# Substitutions in a minibinder against lysyl-tRNA synthetase

The target is lysyl-tRNA synthetase from *Thioalkalivibrio*.

Target sequence: MNWRPGAGASRQPRARVNAAIRRFFARRGVLEVETPVLSRGAPLDPGVESWRAAAPGGATGYLQTSPEYPMKRLLASGSGDIYQIARVFRGEEQGRRHNPEFTLLEWYRLGYDDRRLMDEVQDLVQAVAAEDRAWAQPAGAAHCVAYAELFRSELGLDPLRCTVVQCKSAARNAGLELAGDLDRDGWLDALMALVLAPRFPADRLTFIVDYPESQAILARPSPRAAGCASRFELYWGDLELANGFHELTDPAVFLTRREADRARRKRQGQPIPEADEYFAQAMQSGLPDCAGVALGIDRLLMRLLDVDDITGVIDFPWERA

Starting binder: MSEELIEEVLRRFRIRRNADVTAITLKRGDRTYVLVFLKNPFRSKLLIFRKEGDRPEMVHRRA

This is the structural model for those sequences.
Amino acid sequence: MNWRPGAGASRQPRARVNAAIRRFFARRGVLEVETPVLSRGAPLDPGVESWRAAAPGGATGYLQTSPEYPMKRLLASGSGDIYQIARVFRGEEQGRRHNPEFTLLEWYRLGYDDRRLMDEVQDLVQAVAAEDRAWAQPAGAAHCVAYAELFRSELGLDPLRCTVVQCKSAARNAGLELAGDLDRDGWLDALMALVLAPRFPADRLTFIVDYPESQAILARPSPRAAGCASRFELYWGDLELANGFHELTDPAVFLTRREADRARRKRQGQPIPEADEYFAQAMQSGLPDCAGVALGIDRLLMRLLDVDDITGVIDFPWERA
Amino acid sequence: MSEELIEEVLRRFRIRRNADVTAITLKRGDRTYVLVFLKNPFRSKLLIFRKEGDRPEMVHRRA
């Protein structure tokens, strides 16, 4: 390996994708913003570890894993609809579809629910793909299937009520030889990744909607399905491109979860980063009703260019950085 | 054999063991996977690694 960047074939497409995204949002009145990559506080989620940096005045800085917190501070301040093409950092994520530093497109629409935002996500992907007839185009309209219906129709499981034994049986029937145990959400996630997603048509978009409430993240409850959240994911073939929500706006719920996360870190002897108190204040001030989504630009490029390794769409993947 | 692969994954990807971390192995045909489940209410994560030659490779991590 030498000083040279990677293949370079993705530079022109990346520039054109970014320009198309900007045109798409300009036509729709969505404002481009820039928020800190380096912050004074971090999410306390035990499964989220922000890289630390020495910062001015002896403080610790944190590299963002998502622009979510500062973008929501803008919403709470009255920004209106916003989007950002943001660099994010998730340490130790390296594989065919993962790089420790990568690019997200994240946007928020006031007054939207998750279903209206899904339509806009589809329109954006199609508009970007149309920038070049040589790029892959999603065939037809996107499929949309509820999480529970997907599990019922493909595996005979009710993911809200099934047992671990039933999940393991479905895994064995799908050809998986098991050595150990997970809880229900672990098995559901394994079945999604290893069995269900590979069955999605390679040339089509698939939305999975109404995730179980146990997997809600920051989505509010679904008005369509009891026990589910207003959360969706977008796949192109078997590749997850986007994750979106009708956003939970209740500050008491956020604060309760944050303090539970702090207690879990303390109990487990994990480092406790500085909490993002400005974000907490913004939530208490009032996050307006909105829907939001994060879309992986690198993964979008992988599909547009028919590349199955993320190093083919990044000039400086970790090994060349 | 399975525990050795699990320990290699946990070490390489700097995943600390604790009461909320479960790691198992799983085979499909000739492929061996390590599944690491990080339990957290509303935001549990499953990481999936596939043994490729002499090194595990991450093939799945939810956002």
């Amino acid at each position: 390996m030498n000083w040279r960047p990677g293949a370079g074939a993705s530079r022109q497409p990346r520039a054109r994708v970014n320009a198309a995204i900007r045109r798409f949002f300009a036509r729709r009145g969505v404002l481009e913003v820039e928020t800190p990559v380096l912050s004074r506080g971090a999410p306390l989620d035990p499964g989220v570890e922000s890289w630390r940096a020495a910062a001015p005045g002896g403080a610790t800085g944190y590299l963002q894993t998502s622009p979510e917190y500062p973008m929501k501070r803008l919403l709470a301040s009255g920004s209106g609809d916003i989007y950002q093409i943001a660099r994010v950092f998730r340490g130790e994520e390296q594989g065919r579809r993962h790089n420790p530093e990568f690019t997200l497109l994240e946007w928020y629409r006031l007054g939207y629910d998750d279903r209206r935002l899904m339509d806009e996500v589809q329109d954006l992907v199609q508009a970007v793909a149309a920038e070049d007839r040589a790029w892959a185009q999603p065939a037809g309209a996107a499929h949309c299937v509820a999480y529970a219906e997907l599990f019922r129709s493909e595996l005979g499981l009710d993911p809200l009520r099934c047992t671990v034994v039933q999940c393991k049986s479905a895994a064995r029937n799908a050809g998986l030889e098991l050595a150990g145990d997970l809880d229900r959400d672990g098995w559901l996630d394994a079945l999604m990744a290893l069995v269900l997603a590979p069955r999605f048509p390679a040339d089509r978009l698939t939305f999975i909607v109404d995730y179980p409430e146990s997997q809600a993240i920051l989505a509010r409850p679904s008005p369509r399905a009891a026990g589910c959240a207003s959360r969706f994911e977008l796949y192109w073939g078997d590749l997850e491109l986007a994750n979106g929500f009708h956003e939970l706006t209740d500050p008491a719920v956020f604060l309760t979860r944050r303090e539970a996360d702090r207690a879990r870190r303390k109990r487990q002897g994990q480092p406790i980063p500085e909490a993002d108190e400005y974000f907490a204040q913004a939530m208490q001030s009032g996050l307006p009703d909105c829907a939001g989504v994060a879309l992986g630009i690198d993964r979008l490029l992988m599909r547009l260019l028919d590349v199955d390794d993320i190093t083919g769409v990044i000039d400086f993947p970790w090994e060349r950085a | 054999m399975s525990e050795e692969l699990i320990e290699e994954v946990l070490r390489r990807f700097r995943i600390r063991r604790n009461a909320d971390v479960t790691a198992i192995t799983l085979k499909r045909g000739d492929r061996t996977y390590v599944l690491v489940f990080l339990k957290n209410p509303f935001r549990s994560k499953l990481l999936i690694f596939r043994k490729e030659g002499d090194r595990p490779e991450m093939v799945h991590r939810r956002a």

Every structure and binding outcome here is a computational prediction, not a measurement.

## Mutant 1

With p.Ser44Arg, predicted binding gets far worse. The binder's Ser44, in strand 3, has no steady target contact. The mutant cannot be placed reliably, so contacts offer no explanation, and the starting design remains the running best.

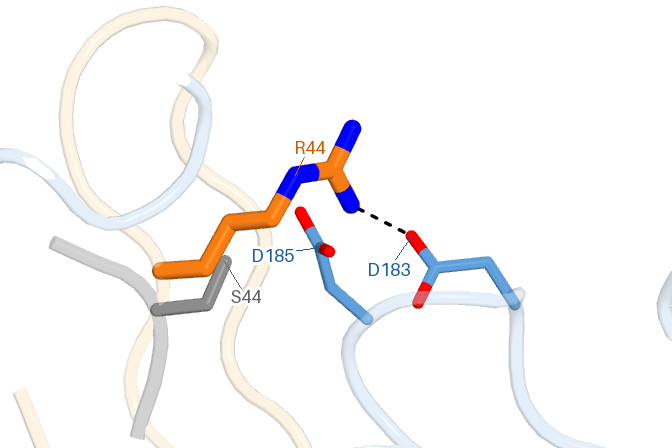
Binder p.Ser44Arg with target Asp183 and Asp185 (old side chain gray, new one orange, target residues blue). The close-ups each come from a single predicted structure, whose polar contacts are dashed; only those that persist from model to model count as bonds in the text.

## Mutant 2

The predicted effect of p.Ala19Pro + p.Arg28Lys + p.Phe37Tyr is an improvement. Binder position 19 stays out of steady contact, and Lys28 preserves the arginine's interactions with target Leu176 and Leu194. In strand 2, Tyr37 trades packing on target Asp185 for Leu182 and hydrogen-bonds to target Asp183. Binder Lys39 also gains a salt bridge to that aspartate.

The tyrosine hydroxyl plausibly suits this acidic loop, though its contribution is not isolated. All three substitutions carry forward.

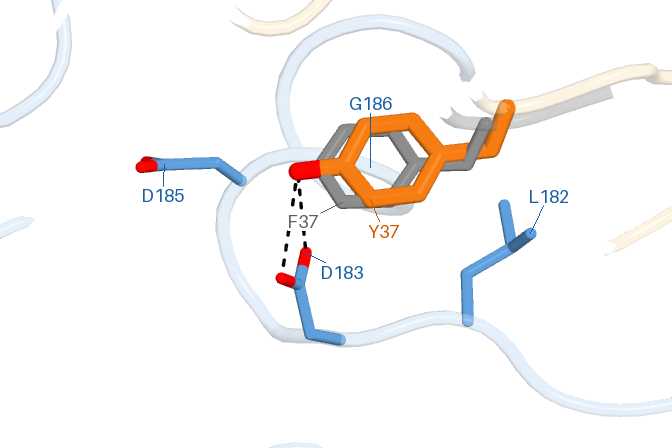
Binder p.Phe37Tyr with target Leu182, Asp183, Asp185 and Gly186.

## Mutant 3

On this new background, p.Ser44Arg severely compromises predicted affinity. Unlike the serine, Arg44 reaches the target, forming a salt bridge with Asp185 and a hydrogen bond to the Ser214 backbone. However, binder Arg14 and Arg16 lose their packing, and binder Asn40 loses its hydrogen bond to target Arg264. Those losses may outweigh the new ion pair, and Ser44 stays.

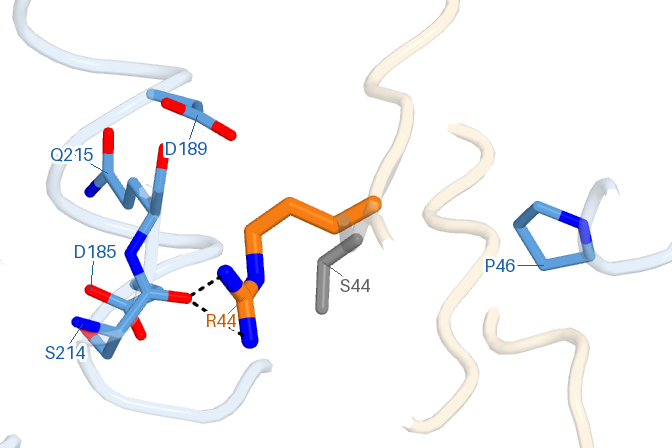
Binder p.Ser44Arg with target Asp185, Asp189, Ser214 and Gln215.

## Mutant 4

The p.Phe42Met + p.Val59Ala + p.Ala63Ser mutant is predicted to bind more tightly than the running best. In the loop before strand 3, Met42 keeps a backbone hydrogen bond with target Ile217 but drops the phenylalanine's packing on target Arg257. Binder Arg43 now lies against Arg257 and pairs with target Asp261.

Binder position 59 still grazes target His98, while the terminal Ser63 exchanges packing on target Glu240 for a backbone hydrogen bond to target Arg90. Flexible methionine may help its loop settle, but the credit cannot be divided. All three are kept.

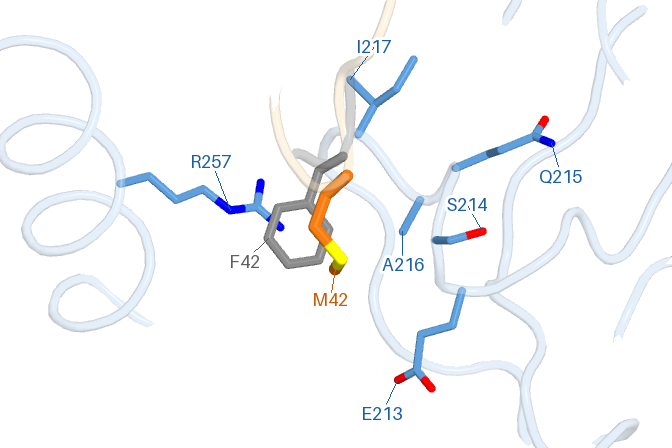
Binder p.Phe42Met with target Ser214, Ile217 and Arg257.

## Mutant 5

When p.Ser44Arg is added to this running best, predicted binding gets better. Where serine made no steady contact, Arg44 packs against target Asp185 and Gln215 and forms a salt bridge with target Asp189, despite the like charge of target Arg231 nearby. Binder Arg16 gains a backbone hydrogen bond with target Gly47.

The substitution that hurt in mutants 1 and 3 is now kept. Perhaps the changes from mutant 4 let arginine reach Asp189 at less cost to the remaining interface.

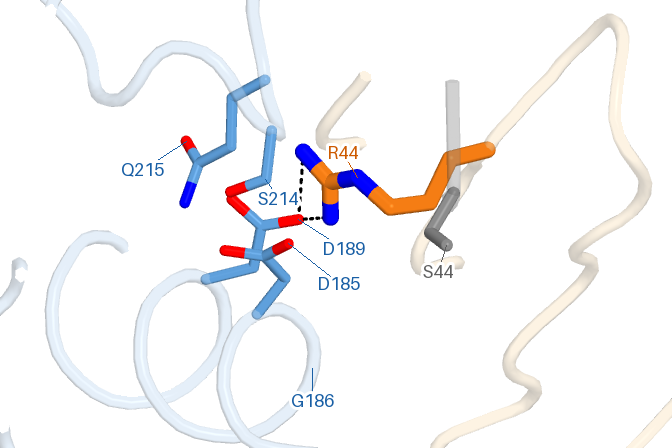
Binder p.Ser44Arg with target Asp185, Asp189 and Gln215.

## Mutant 6

The computed effect of p.Leu38Ile on binding is roughly neutral. In strand 2, either side chain rests on target Pro46, which suggests that this nonpolar contact tolerates a shift in branching. Leu38 stays.

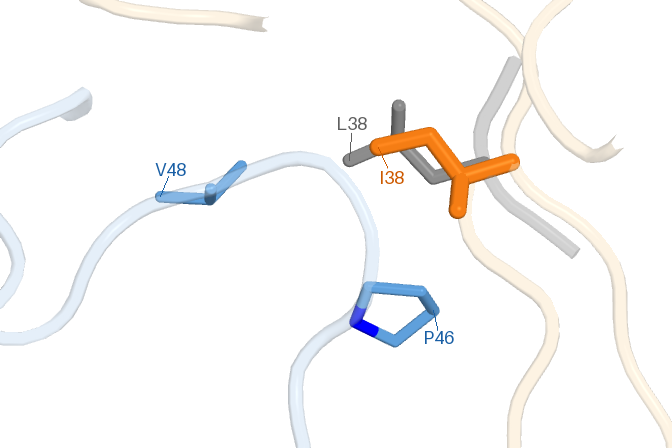
Binder p.Leu38Ile with target Pro46 and Val48.

## Mutant 7

For p.Asp20Ile + p.Lys27Asp + p.Arg44Lys, predicted affinity falls steeply, and no dependable complex emerges. Isoleucine cannot replace binder Asp20's salt bridge with target Arg264. Asp27 brings negative charge to a strand 1 position that pairs with target Glu177, and Lys44 lacks arginine's broad hydrogen-bonding group for target Asp189. Any of these could contribute, and none is kept.

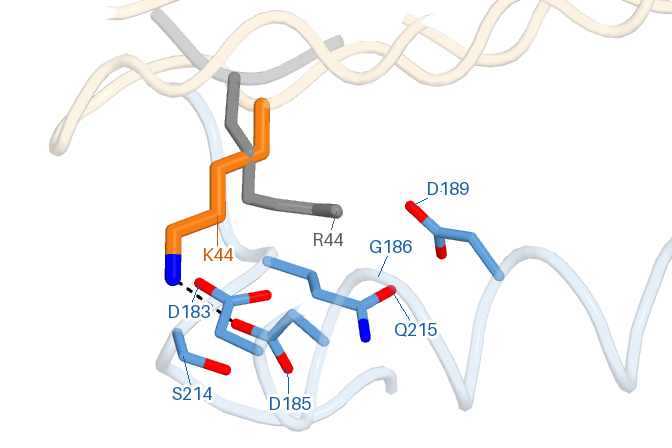
Binder p.Arg44Lys with target Asp185, Asp189 and Gln215.

## Mutant 8

The p.Phe13Leu + p.Leu47Ala + p.Met58Ala mutant is expected to bind far more weakly than the running best, and its placement is uncertain. All three original side chains pack against target Glu92, and Met58 also reaches target Glu93 and His98. Shrinking them together may strip support from that target loop or destabilize the binder's own fold. The mutant is dropped.

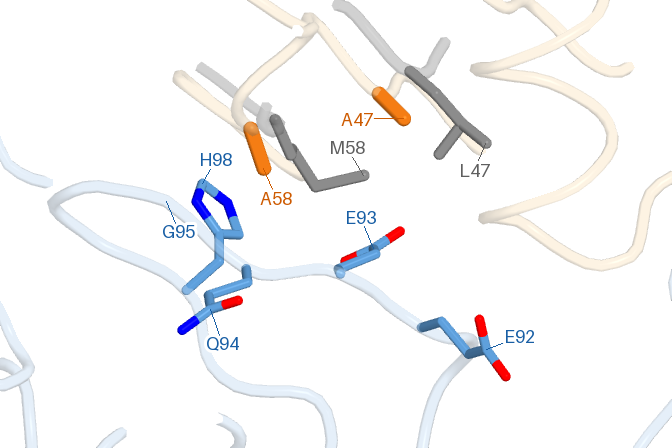
Binder p.Met58Ala and p.Leu47Ala with target Glu92, Glu93 and His98.

## Mutant 9

With p.Arg12Lys + p.Asn18Ile + p.Arg62Leu, predicted binding gets worse. Binder position 12 loses only a glancing contact with target Gln94. Ile18 exchanges target Gln270 for Pro46, Gly47 and Pro271.

In strand 4, Leu62 still packs on the target, but gives up arginine's salt bridges to Asp189, Glu233 and Glu240 and its hydrogen bond to Tyr235. Leaving this acidic cluster without its partner is the likeliest cost, although it is not tested alone. None carries forward.

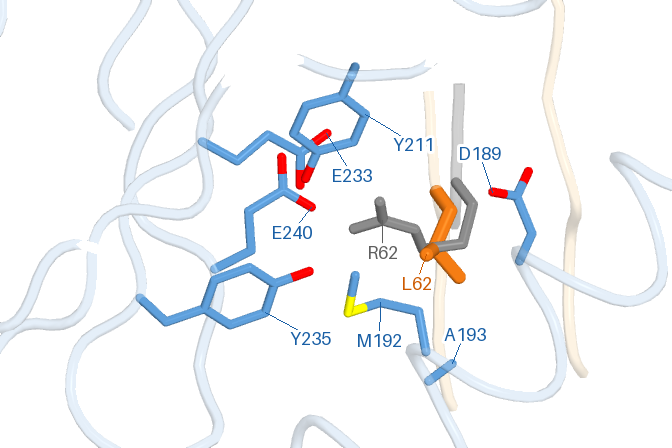
Binder p.Arg62Leu with target Asp189, Glu233, Tyr235 and Glu240.

## Mutant 10

The predicted effect of p.Lys28Met + p.Leu35Tyr + p.Glu57Pro is a large reduction in binding, with no trustworthy arrangement of the chains. Methionine cannot reproduce Lys28's hydrogen bond to the backbone of target Leu194. Tyr35 adds bulk where leucine only brushes target Leu182 and Ala190. Pro57 replaces a glutamate bonded to the backbone of target Arg96 and may distort strand 4. The causes cannot be separated, and the running best stands.

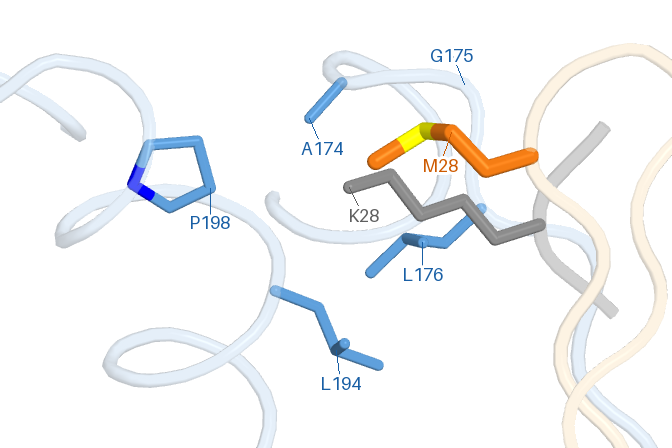
Binder p.Lys28Met with target Leu176, Leu194 and Pro198.

## Mutant 11

For p.Arg44Ser + p.Lys45Pro + p.Ala59Gly, predicted affinity is badly compromised, and the binding mode is unresolved. The substitutions remove the charges that pair binder Arg44 with target Asp189 and binder Lys45 with target Asp45 and Glu92. Earlier designs formed a complex with Ser44, so that reversion is unlikely to explain everything. Proline and glycine may also unsettle strands 3 and 4. All are discarded.

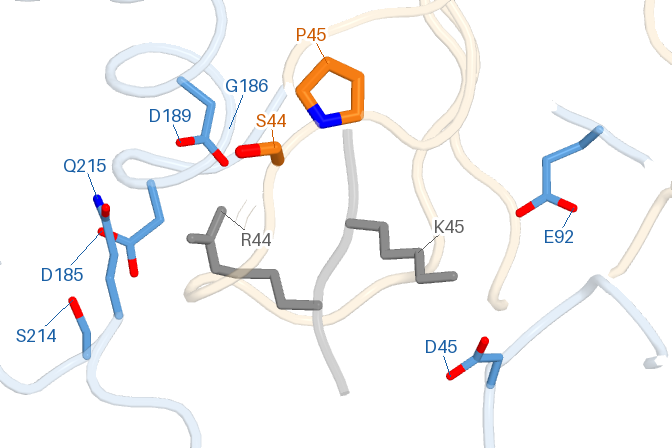
Binder p.Arg44Ser and p.Lys45Pro, laid onto the earlier design's pose, with target Asp45, Glu92, Asp185 and Asp189.

## Mutant 12

The p.Leu26Val + p.Tyr37Phe + p.Arg43Phe mutant is predicted to bind less tightly than the running best. The shorter Val26 keeps target Leu176 and Leu178 but no longer reaches Leu194. Phe37 loses the hydrogen bonds to target Asp183 and the Gly186 backbone. Phe43 makes only faint contact, forfeiting a salt bridge to target Asp45 and a hydrogen bond to target Tyr69. Each loss could matter, and none of the substitutions is kept.

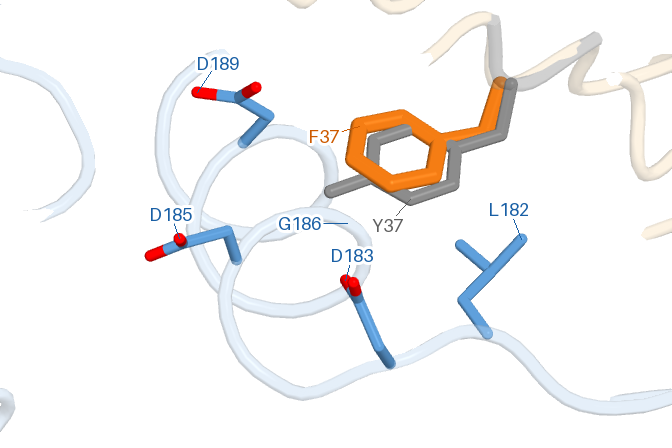
Binder p.Tyr37Phe with target Leu182, Asp183, Asp185 and Gly186.

## Mutant 13

With p.Asn40Thr, predicted binding stays about where it was. In strand 2, Thr40 still touches target Pro46 but exchanges asparagine's contact and hydrogen bond with target Asp261 for packing on target Arg264. That bond appears replaceable, though Asn40 stays.

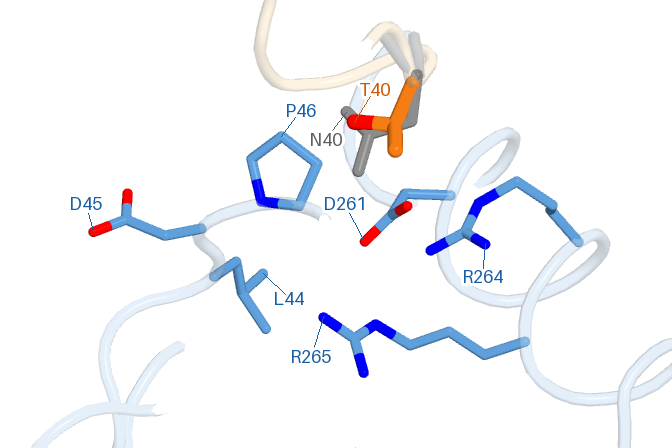
Binder p.Asn40Thr with target Pro46, Asp261 and Arg264.

## Mutant 14

The modelled effect of p.Asn18Thr on binding is essentially neutral. The binder's loop residue Asn18 rests on target Gln270, whereas Thr18 has no steady partner. This contact seems to contribute little, and the running best is unchanged.

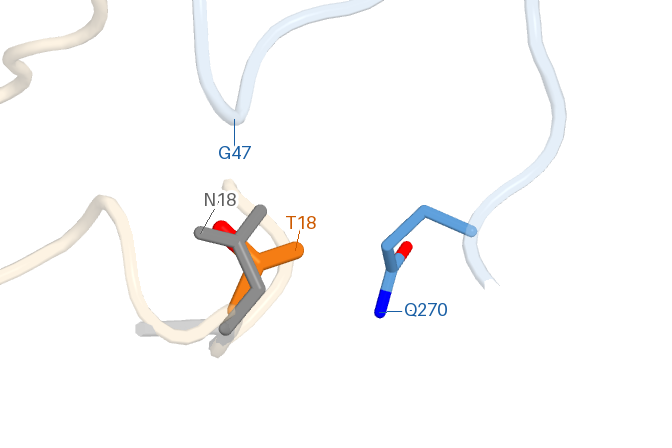
Binder p.Asn18Thr with target Gly47 and Gln270.

## Mutant 15

For p.Arg14Met + p.Pro19Val + p.Glu57Pro, predicted affinity drops sharply, and the binder cannot be positioned reliably. Binder Arg14 only skims target Gly47, while Pro19 packs on target Gln268 and may stiffen its own loop. Pro57 also appears in mutant 10, which fares similarly. That makes a disturbed strand 4 a reasonable suspicion, though an unproven one. The mutant is set aside.

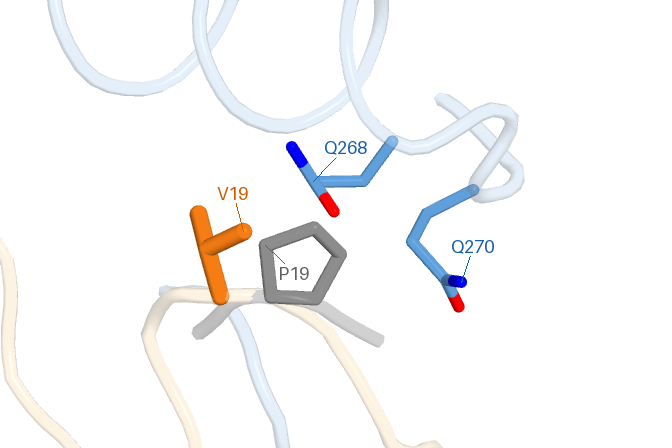
Binder p.Pro19Val with target Gln268 and Gln270.

## Mutant 16

The p.Asp20Asn + p.Val21Thr + p.Leu38Gln mutant is expected to bind much more weakly than the running best. Neutral Asn20 loses the salt bridge to target Arg264, and Thr21 loses a faint contact with target Gly47. Gln38 still packs on target Pro46 and adds Gly47, but brings a polar amide to a nonpolar contact. Binder residues 16, 18 and 19 also lose contacts, suggesting that their loop shifts. No single cause is established, and nothing is kept.

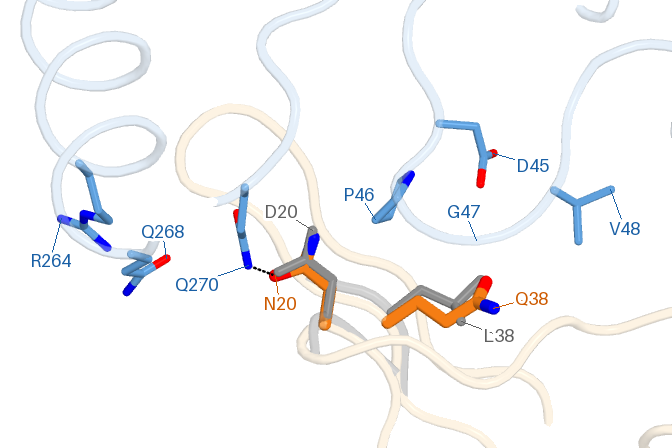
Binder p.Asp20Asn and p.Leu38Gln with target Pro46, Gly47 and Arg264.

## The final design

The overall best is mutant 5, carrying p.Ala19Pro + p.Arg28Lys + p.Phe37Tyr + p.Phe42Met + p.Ser44Arg + p.Val59Ala + p.Ala63Ser. It is predicted to bind far better than the starting design, with a confidently modelled interface.

Final binder: MSEELIEEVLRRFRIRRNPDVTAITLKKGDRTYVLVYLKNPMRRKLLIFRKEGDRPEMAHRRS

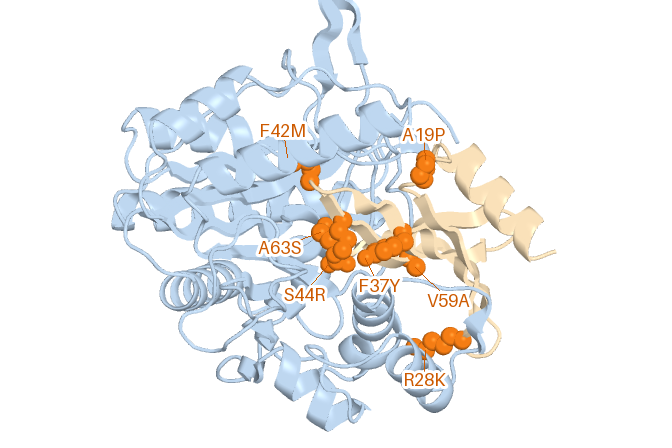
The final complex, with the target pale blue, the binder pale orange and side chains that differ from the start as orange spheres.

## What this target wants

The predictions favor positive binder side chains facing the target's acidic patches: Arg62 at Asp189, Glu233 and Glu240, Arg43 and Lys45 at Asp45, and Lys39 at Asp183. Arg44 at Asp189 is the only gain isolated by a single substitution, and it helps only after the changes at positions 42, 59 and 63. Binder Asp20 supplies the opposite charge for target Arg264, and Tyr37 offers a hydroxyl to target Asp183.

They also favor backbone pairing of binder residues 25 and 27 with target Ala179 and Glu177, supported by nonpolar packing. Binder Leu26 meets target Leu176, Leu178 and Leu194. Binder Phe13, Leu47 and Met58 gather around target Glu92, and binder Met42 ends up against target Leu44, Phe254 and Arg257. Binder positions 18, 38 and 40 tolerate the conservative single substitutions tried.

The predictions argue against neutralizing salt-bridge partners, shrinking packed side chains and putting proline into strands. These warnings come from combined substitutions, so the cost at any one position remains an inference.